The starting design is a 72-residue minibinder that lays three of its strands alongside strands of a Mycobacterium hydrolase. Backbone hydrogen bonds join the two proteins, and hydrophobic side chains fill the space between the pairings.

Target sequence: MLCFTGAPLTHDLCVHGNPVVELVHSSDNPYVDVFVRVSEVDAKGRSRNVSDGYRRLGDAPELVRVELDAIAHRFRADSRIRVLIAGSWFPRYARNLGTPEPILTGRQLKPATHAVHFGRSRLLLPVG

Starting design: GILIIPFEEVEEFEIELNGKTYFVVKPNVIEYYEEDDGNRTLVKVKIYKNVYDEDTDELVKQIVLFEVEYEQ

Backbone model:
Amino acid sequence: MLCFTGAPLTHDLCVHGNPVVELVHSSDNPYVDVFVRVSEVDAKGRSRNVSDGYRRLGDAPELVRVELDAIAHRFRADSRIRVLIAGSWFPRYARNLGTPEPILTGRQLKPATHAVHFGRSRLLLPVG
Amino acid sequence: GILIIPFEEVEEFEIELNGKTYFVVKPNVIEYYEEDDGNRTLVKVKIYKNVYDEDTDELVKQIVLFEVEYEQ
Repeated sequence: MLCFTGAPLTHDLCVHGNPVVELVHSSDNPYVDVFVRVSEVDAKGRSRNVSDGYRRLGDAPELVRVELDAIAHRFRADSRIRVLIAGSWFPRYARNLGTPEPILTGRQLKPATHAVHFGRSRLLLPVG
Repeated sequence: GILIIPFEEVEEFEIELNGKTYFVVKPNVIEYYEEDDGNRTLVKVKIYKNVYDEDTDELVKQIVLFEVEYEQ
């Protein structure tokens, strides 16, 4: 499970619509399950879930786009935006995330290498 | 409008593996290997800081920031 936490916001940020994560990924396994959660971390360090997204691909492209549930949410000044990413490269993913479906359904028993280039990956927020 | 937040600009990065949390300073690539023989799963994780040439996009330097191997 990967967790990315941004700097404290300098002003309120109003998000209306579907957040998107664009994940640059490569693998020799055609099955890719990706779960994404966007959270707000307040000035006291408390985390509140804001939106989730999940995508299952059987022949994943190098750029994996995950659309999260639509929201109308105001991130407060001095809070931080946190992104949590989990995928099929963590066999215990589905047990820990409380998803409605098993993420690893249809998985085959063979070696797999996954590379996540999160330095080339990004979060897109519909603001306004 | 669309606000774009690149992950390379994050303040804090953490990874949770097998119930344990690790902090890594400014990584940009995670490589995850898994091998499952039906009885055990072998996991190898490597986290890098890769430096690329701005013009050519070629890898100039790779620093291994964290690596672990475990069975589950």

The binder's first strand follows target L123 to V127, its second follows target M1 to T5, and its fourth follows target A112 to F118. All structures and binding outcomes here come from computation, not laboratory measurement. Each design adds swaps to the running best, initially the starting design.

## Design 1: E12H/Y32I

Binder E12 pairs with target T5 and forms a salt bridge with R80, while binder Y32 rests against target W89, F90 and P91. Relative to the running best, E12H/Y32I makes the predicted interaction neither stronger nor weaker, and is not kept.

H12 loses both links. I32 retains target W89 and F90, suggesting that an aliphatic side chain can cover this patch.

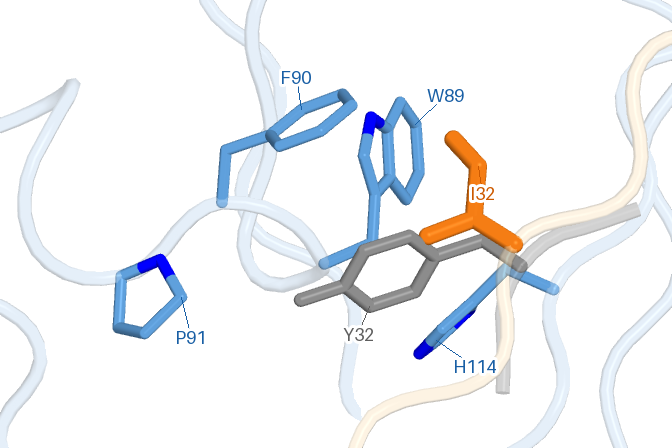
Y32I beside target W89, F90, P91 and H114, with the old side chain gray, the new one orange and target residues blue. These views use one predicted model apiece and draw its polar contacts as dashes; the text follows the consensus of the predictions, so the two can differ.

## Design 2: L3M/V10M

Binder L3 touches target L13, L125 and V127, and binder V10 touches target F4. Relative to the running best, L3M/V10M is predicted to favor complex formation, so both swaps carry forward.

M3 still meets target L13 and V127, while M10 extends across target F4, T5 and G6. That longer reach may explain the gain, though neither swap is tested alone.

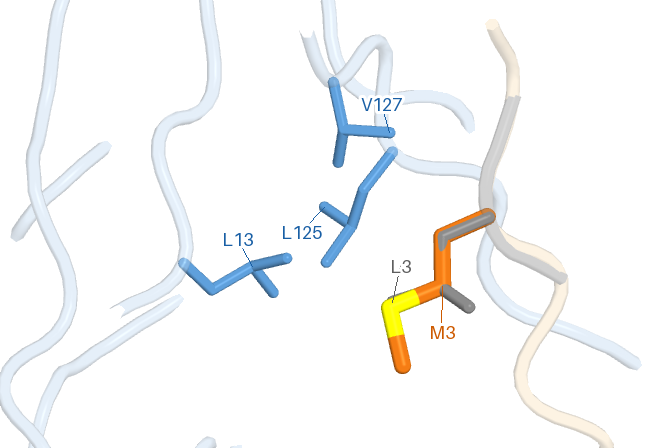
L3M beside target L13, L125 and V127.

## Design 3: F7W/E8D/E14S

Binder F7 occupies a hydrophobic pocket that includes target F4, V21, I85 and F118. Binder E8 touches target G119, and binder E14 pairs with target C3. The binder bearing F7W/E8D/E14S is expected to engage the target about as tightly as the running best, which stays.

W7 keeps most pocket contacts, and D8 and S14 keep their partners. The pocket apparently tolerates a larger ring.

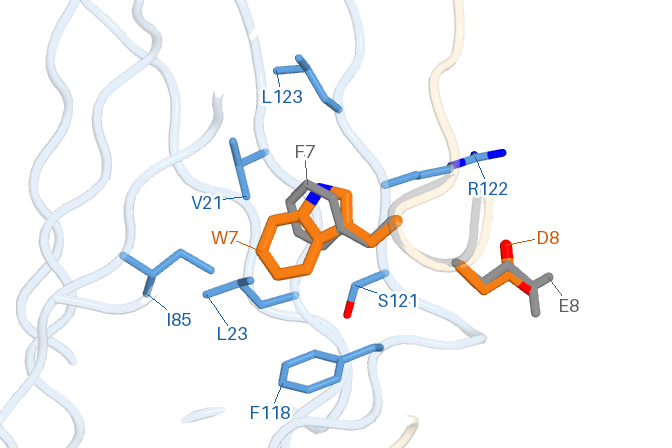
F7W/E8D with target residues including V21, I85 and F118.

## Design 4: F7W/F13M

Binder F7 fills the pocket, and binder F13 lies against target L2 and F4. F7W/F13M makes the predicted interaction far weaker than that of the running best and is dropped.

No reliable bound arrangement emerges. Since F7W is tolerated in design 3, suspicion falls on F13M, whose flexible chain may be a poor substitute for a flat ring.

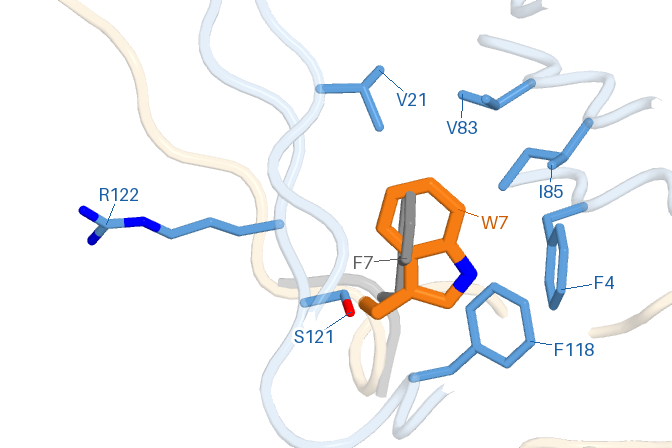
F7W with target residues including F4, V83 and F118.

## Design 5: E8R/E35Q

Binder E8 and E35 touch target G119 and P111, respectively. In the model, E8R/E35Q seems to leave complex formation unaffected, and the running best stands.

R8 hydrogen-bonds to the backbone of target G119, and Q35 stays on target P111. Neither position appears to need a negative charge in this setting.

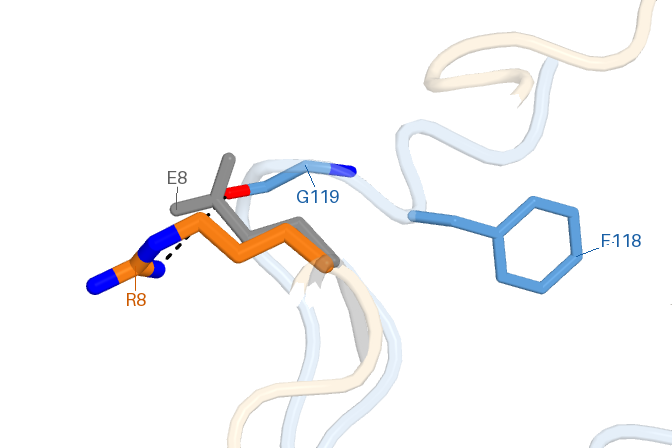
E8R beside target F118 and G119.

## Design 6: F7S/F13L

Binder F7, in the pocket, and F13, beside target L2, both touch target F4. The binder bearing F7S/F13L is predicted to engage the target far less tightly than the running best and is discarded.

The binder can no longer be placed with confidence. Small, polar serine probably suits the greasy pocket poorly, and losing the ring at position 13 may also hurt.

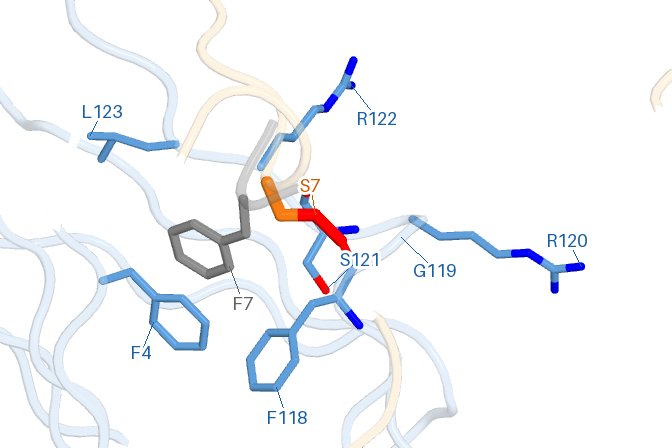
F7S with target residues including F4, F118 and L123.

## Design 7: I4L/E14P

Binder I4 leans on target R122, and binder E14 shares a backbone hydrogen bond with target C3. Relative to the running best, I4L/E14P makes the computed interaction weaker, so neither swap stays.

L4 keeps its contact. P14 touches target C3 without the bond, and binder F13 and I15 lose target L2. Proline has no amide hydrogen, so it likely disrupts the strand pairing.

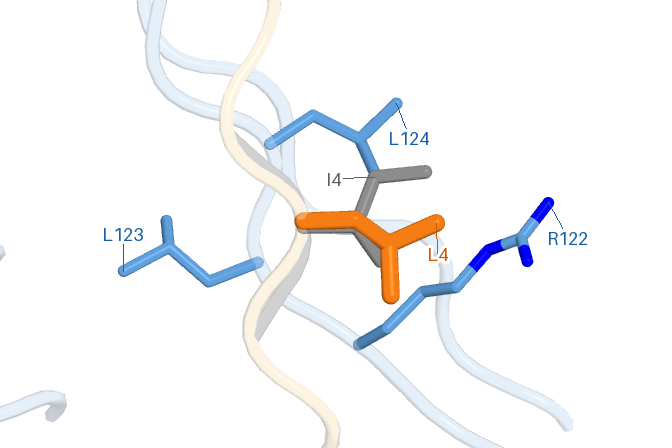
I4L beside target R122, L123 and L124.

## Design 8: F7L/E11D/D36P

Binder F7 sits in the pocket, E11 contacts target T5, A7 and R80, and binder D36 only grazes target R92 and L109. F7L/E11D/D36P is predicted to favor complex formation strongly and becomes the running best.

P36 nestles against target Q108, L109 and K110. L7 reaches less of the pocket and D11 gives up a salt bridge to target R80, but binder E8 and F13 gain contact with target F118. The proline's packing and a resettled loop may both help, though their effects cannot be separated.

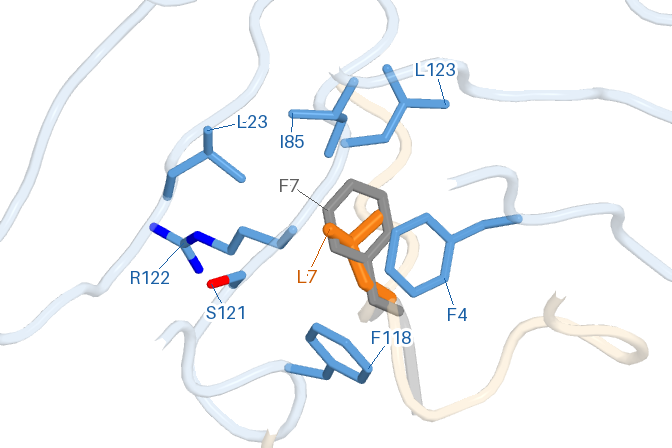
F7L with target residues including F4, S121 and R122.

## Design 9: G1N/E16K/Y32E

Binder G1 pairs with target V127, binder E16 contacts target M1 and Y93, and binder Y32 covers target W89, F90 and H114. With G1N/E16K/Y32E, the binder is expected to engage the target far less tightly than the running best, which remains.

Strand pairing survives, but K16 loses target Y93 and E32 loses target W89. Placing a carboxylate against an aromatic patch is plausibly part of the cost.

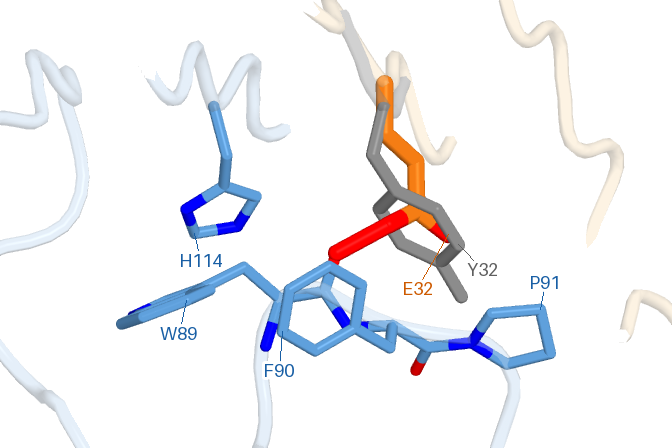
Y32E beside target W89, F90, P91 and H114.

## Design 10: L7I/Y33L

Binder L7 touches target F4, S121 and R122, and binder Y33 lies on target P111. Relative to the running best, L7I/Y33L makes the modelled interaction weaker and is set aside.

I7 keeps the same partners, but L33 loses target P111, and hydrogen bonds to target F118 and W89 disappear. Aromatic rings stack well on proline, so tyrosine may be missed. Isoleucine's branching near the backbone could also strain the loop.

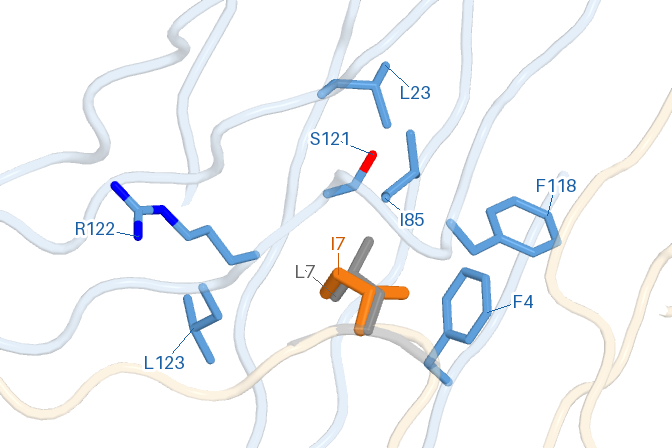
L7I with target residues including F4, S121 and R122.

## Design 11: I4D/P27Y

Binder I4 and P27 rest on target R122 and F118, respectively. Relative to the running best, I4D/P27Y is predicted to disfavor complex formation strongly and is dropped.

D4 gains a salt bridge with target R122 and touches L124, while Y27 hardly meets target F118. The new charge pair may not repay aspartate's poor fit in strands or the loss of proline's rigidity.

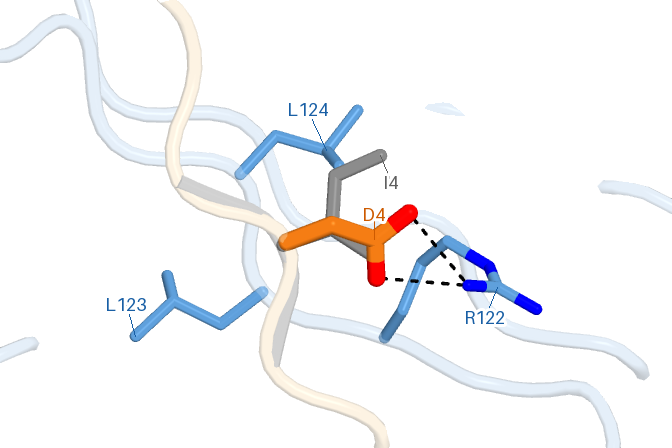
I4D beside target R122, L123 and L124.

## Design 12: M10Y/E12D

Binder M10 spans target F4, T5 and G6, and binder E12 bonds with target T5 and R80. The binder bearing M10Y/E12D is predicted to engage the target far less tightly than the running best and is not kept.

Those contacts persist, and Y10 adds target V83, although binder E8 no longer nestles against target F118. The contacts do not explain so large a drop.

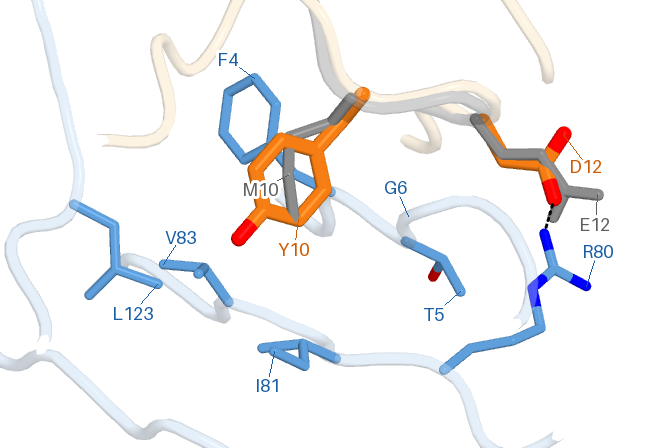
M10Y/E12D with target residues including F4, T5, R80 and V83.

## Design 13: D11Y/F13W

Binder D11 runs along target T5, G6 and A7, while binder F13 sits among target L2, F4 and F118. D11Y/F13W makes the computed interaction far weaker, leaving the running best in place.

Y11 keeps its partners, but W13 loses target L2, and binder L7 and E8 lose target F4 and F118, respectively. Tryptophan may be too bulky here, displacing the neighboring loop.

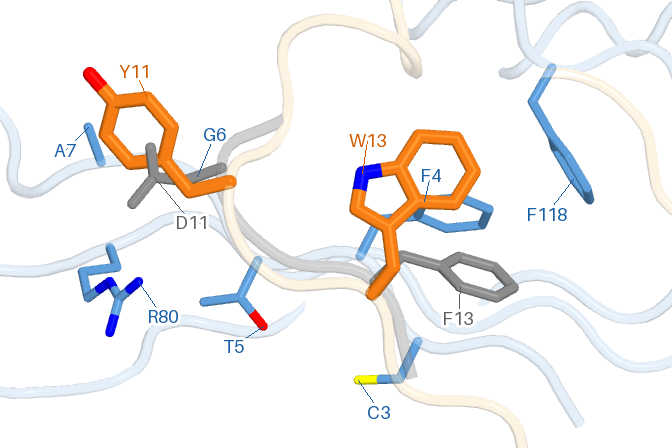
D11Y/F13W with target residues including F4, G6, A7 and F118.

## Design 14: F13P/E16D/P27R

Binder F13 and P27 both touch target F118, and binder E16 contacts target M1 and Y93. Relative to the running best, F13P/E16D/P27R is expected to disfavor complex formation strongly and is discarded.

The modelled complex is too uncertain to read contacts from. Proline at position 13 removes the ring and probably distorts the strand, though the other swaps may contribute.

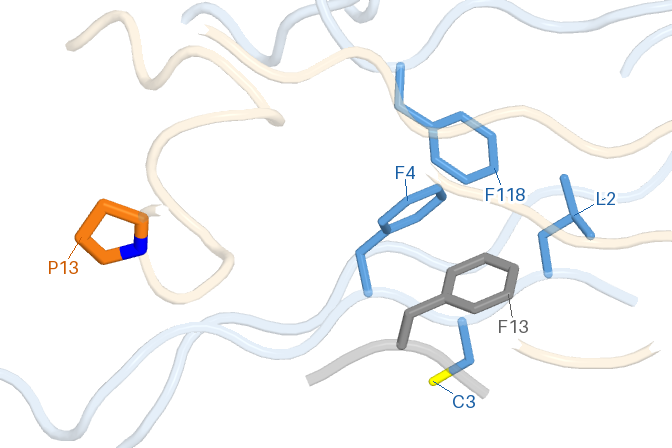
F13P, laid onto the earlier design's pose, with target L2, C3, F4 and F118.

## Design 15: E8L/E14T/Y70S

Binder E8 contacts target F118 and G119, binder E14 pairs with target C3, and binder Y70 has no lasting target contact. With E8L/E14T/Y70S, the binder is predicted to engage the target far less tightly than the running best, which stays.

L8 loses target F118, backbone bond included. T14 stays paired and S70 remains off the interface. The cost could lie in the loop or in the binder's own fold.

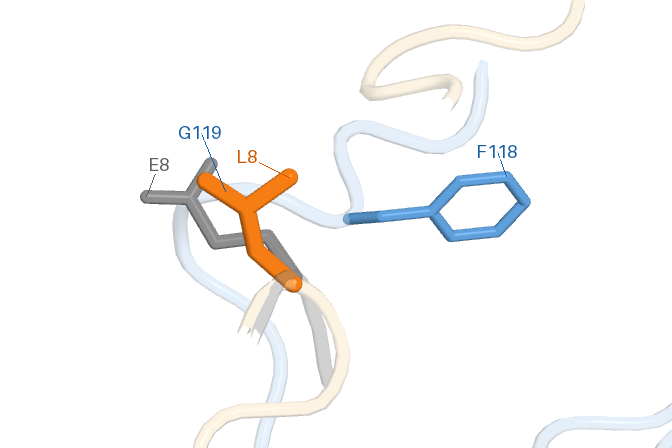
E8L beside target F118 and G119.

## Design 16: L7K/E8I/Y32R

Binder L7 and E8 tie their loop to target S121 and F118, while binder Y32 covers target W89 and F90. Relative to the running best, L7K/E8I/Y32R makes the predicted interaction far weaker and is dropped.

R32 keeps most contacts, but K7 and I8 only brush the target. Lysine's charge at a hydrophobic pocket may push the loop away.

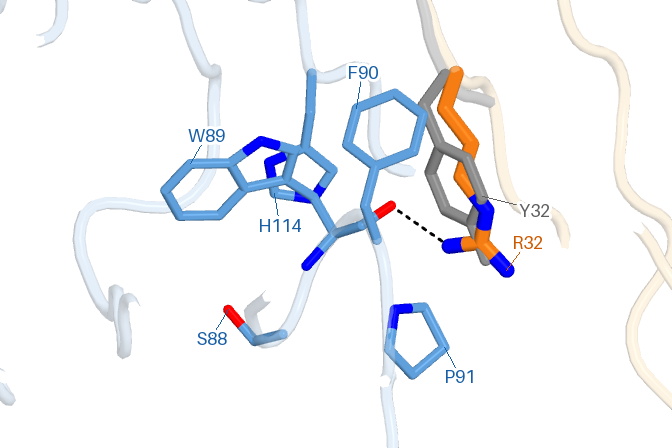
Y32R with target residues including W89, F90 and H114.

## Design 17: I5V/V29A

Binder I5 pairs with and leans on target L123, and binder V29 touches target H117. In the model, I5V/V29A seems to favor complex formation over the running best, and both swaps are kept.

V5 retains only the backbone bond, and A29 scarcely reaches the target. The contacts do not explain the gain, though smaller side chains might let the strands settle more easily.

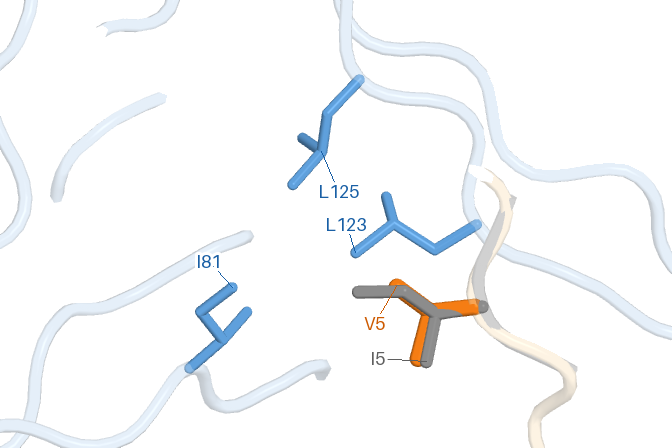
I5V beside target I81, L123 and L125.

## What the predictions favor

The best design overall carries L3M/I5V/F7L/V10M/E11D/V29A/D36P. It is predicted to bind far better than the starting design, with a confidently modelled interface.

Final design: GIMIVPLEEMDEFEIELNGKTYFVVKPNAIEYYEEPDGNRTLVKVKIYKNVYDEDTDELVKQIVLFEVEYEQ

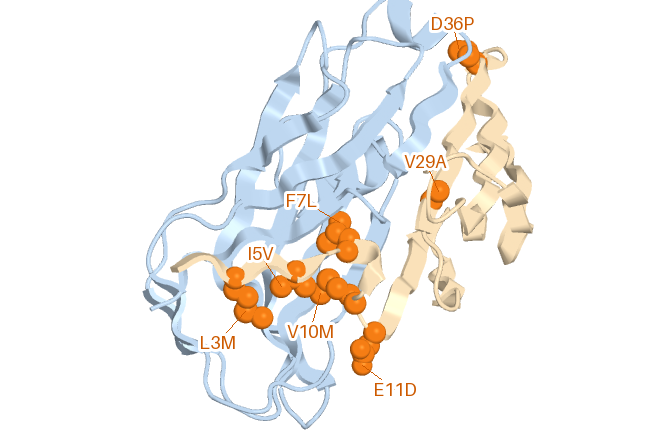
The final complex, with the target pale blue, the binder pale orange and side chains that differ from the start as orange spheres.

The predictions favor a binder that preserves all three strand pairings and covers target L2, F4 and F118 with well-sized hydrophobic side chains. Because swaps come in groups, preferences at single positions are inferences. The clearest is phenylalanine at binder position 13, since every design replacing it fares far worse. In the nearby binder loop, the favored combination is leucine at 7, glutamate at 8 and methionine at 10.

Further along the binder, the predictions favor proline at 27 against target F118, an uncharged, hydrophobic side chain at 32 against target W89 and F90, tyrosine at 33 on target P111, and proline at 36 against target Q108 to K110. Small side chains suffice at binder positions 5 and 29.

They argue against proline within the binder's second strand, charge at positions 4, 7 and 32, and bulkier residues at 10, 13 and 27, even when a swap adds a contact or a salt bridge.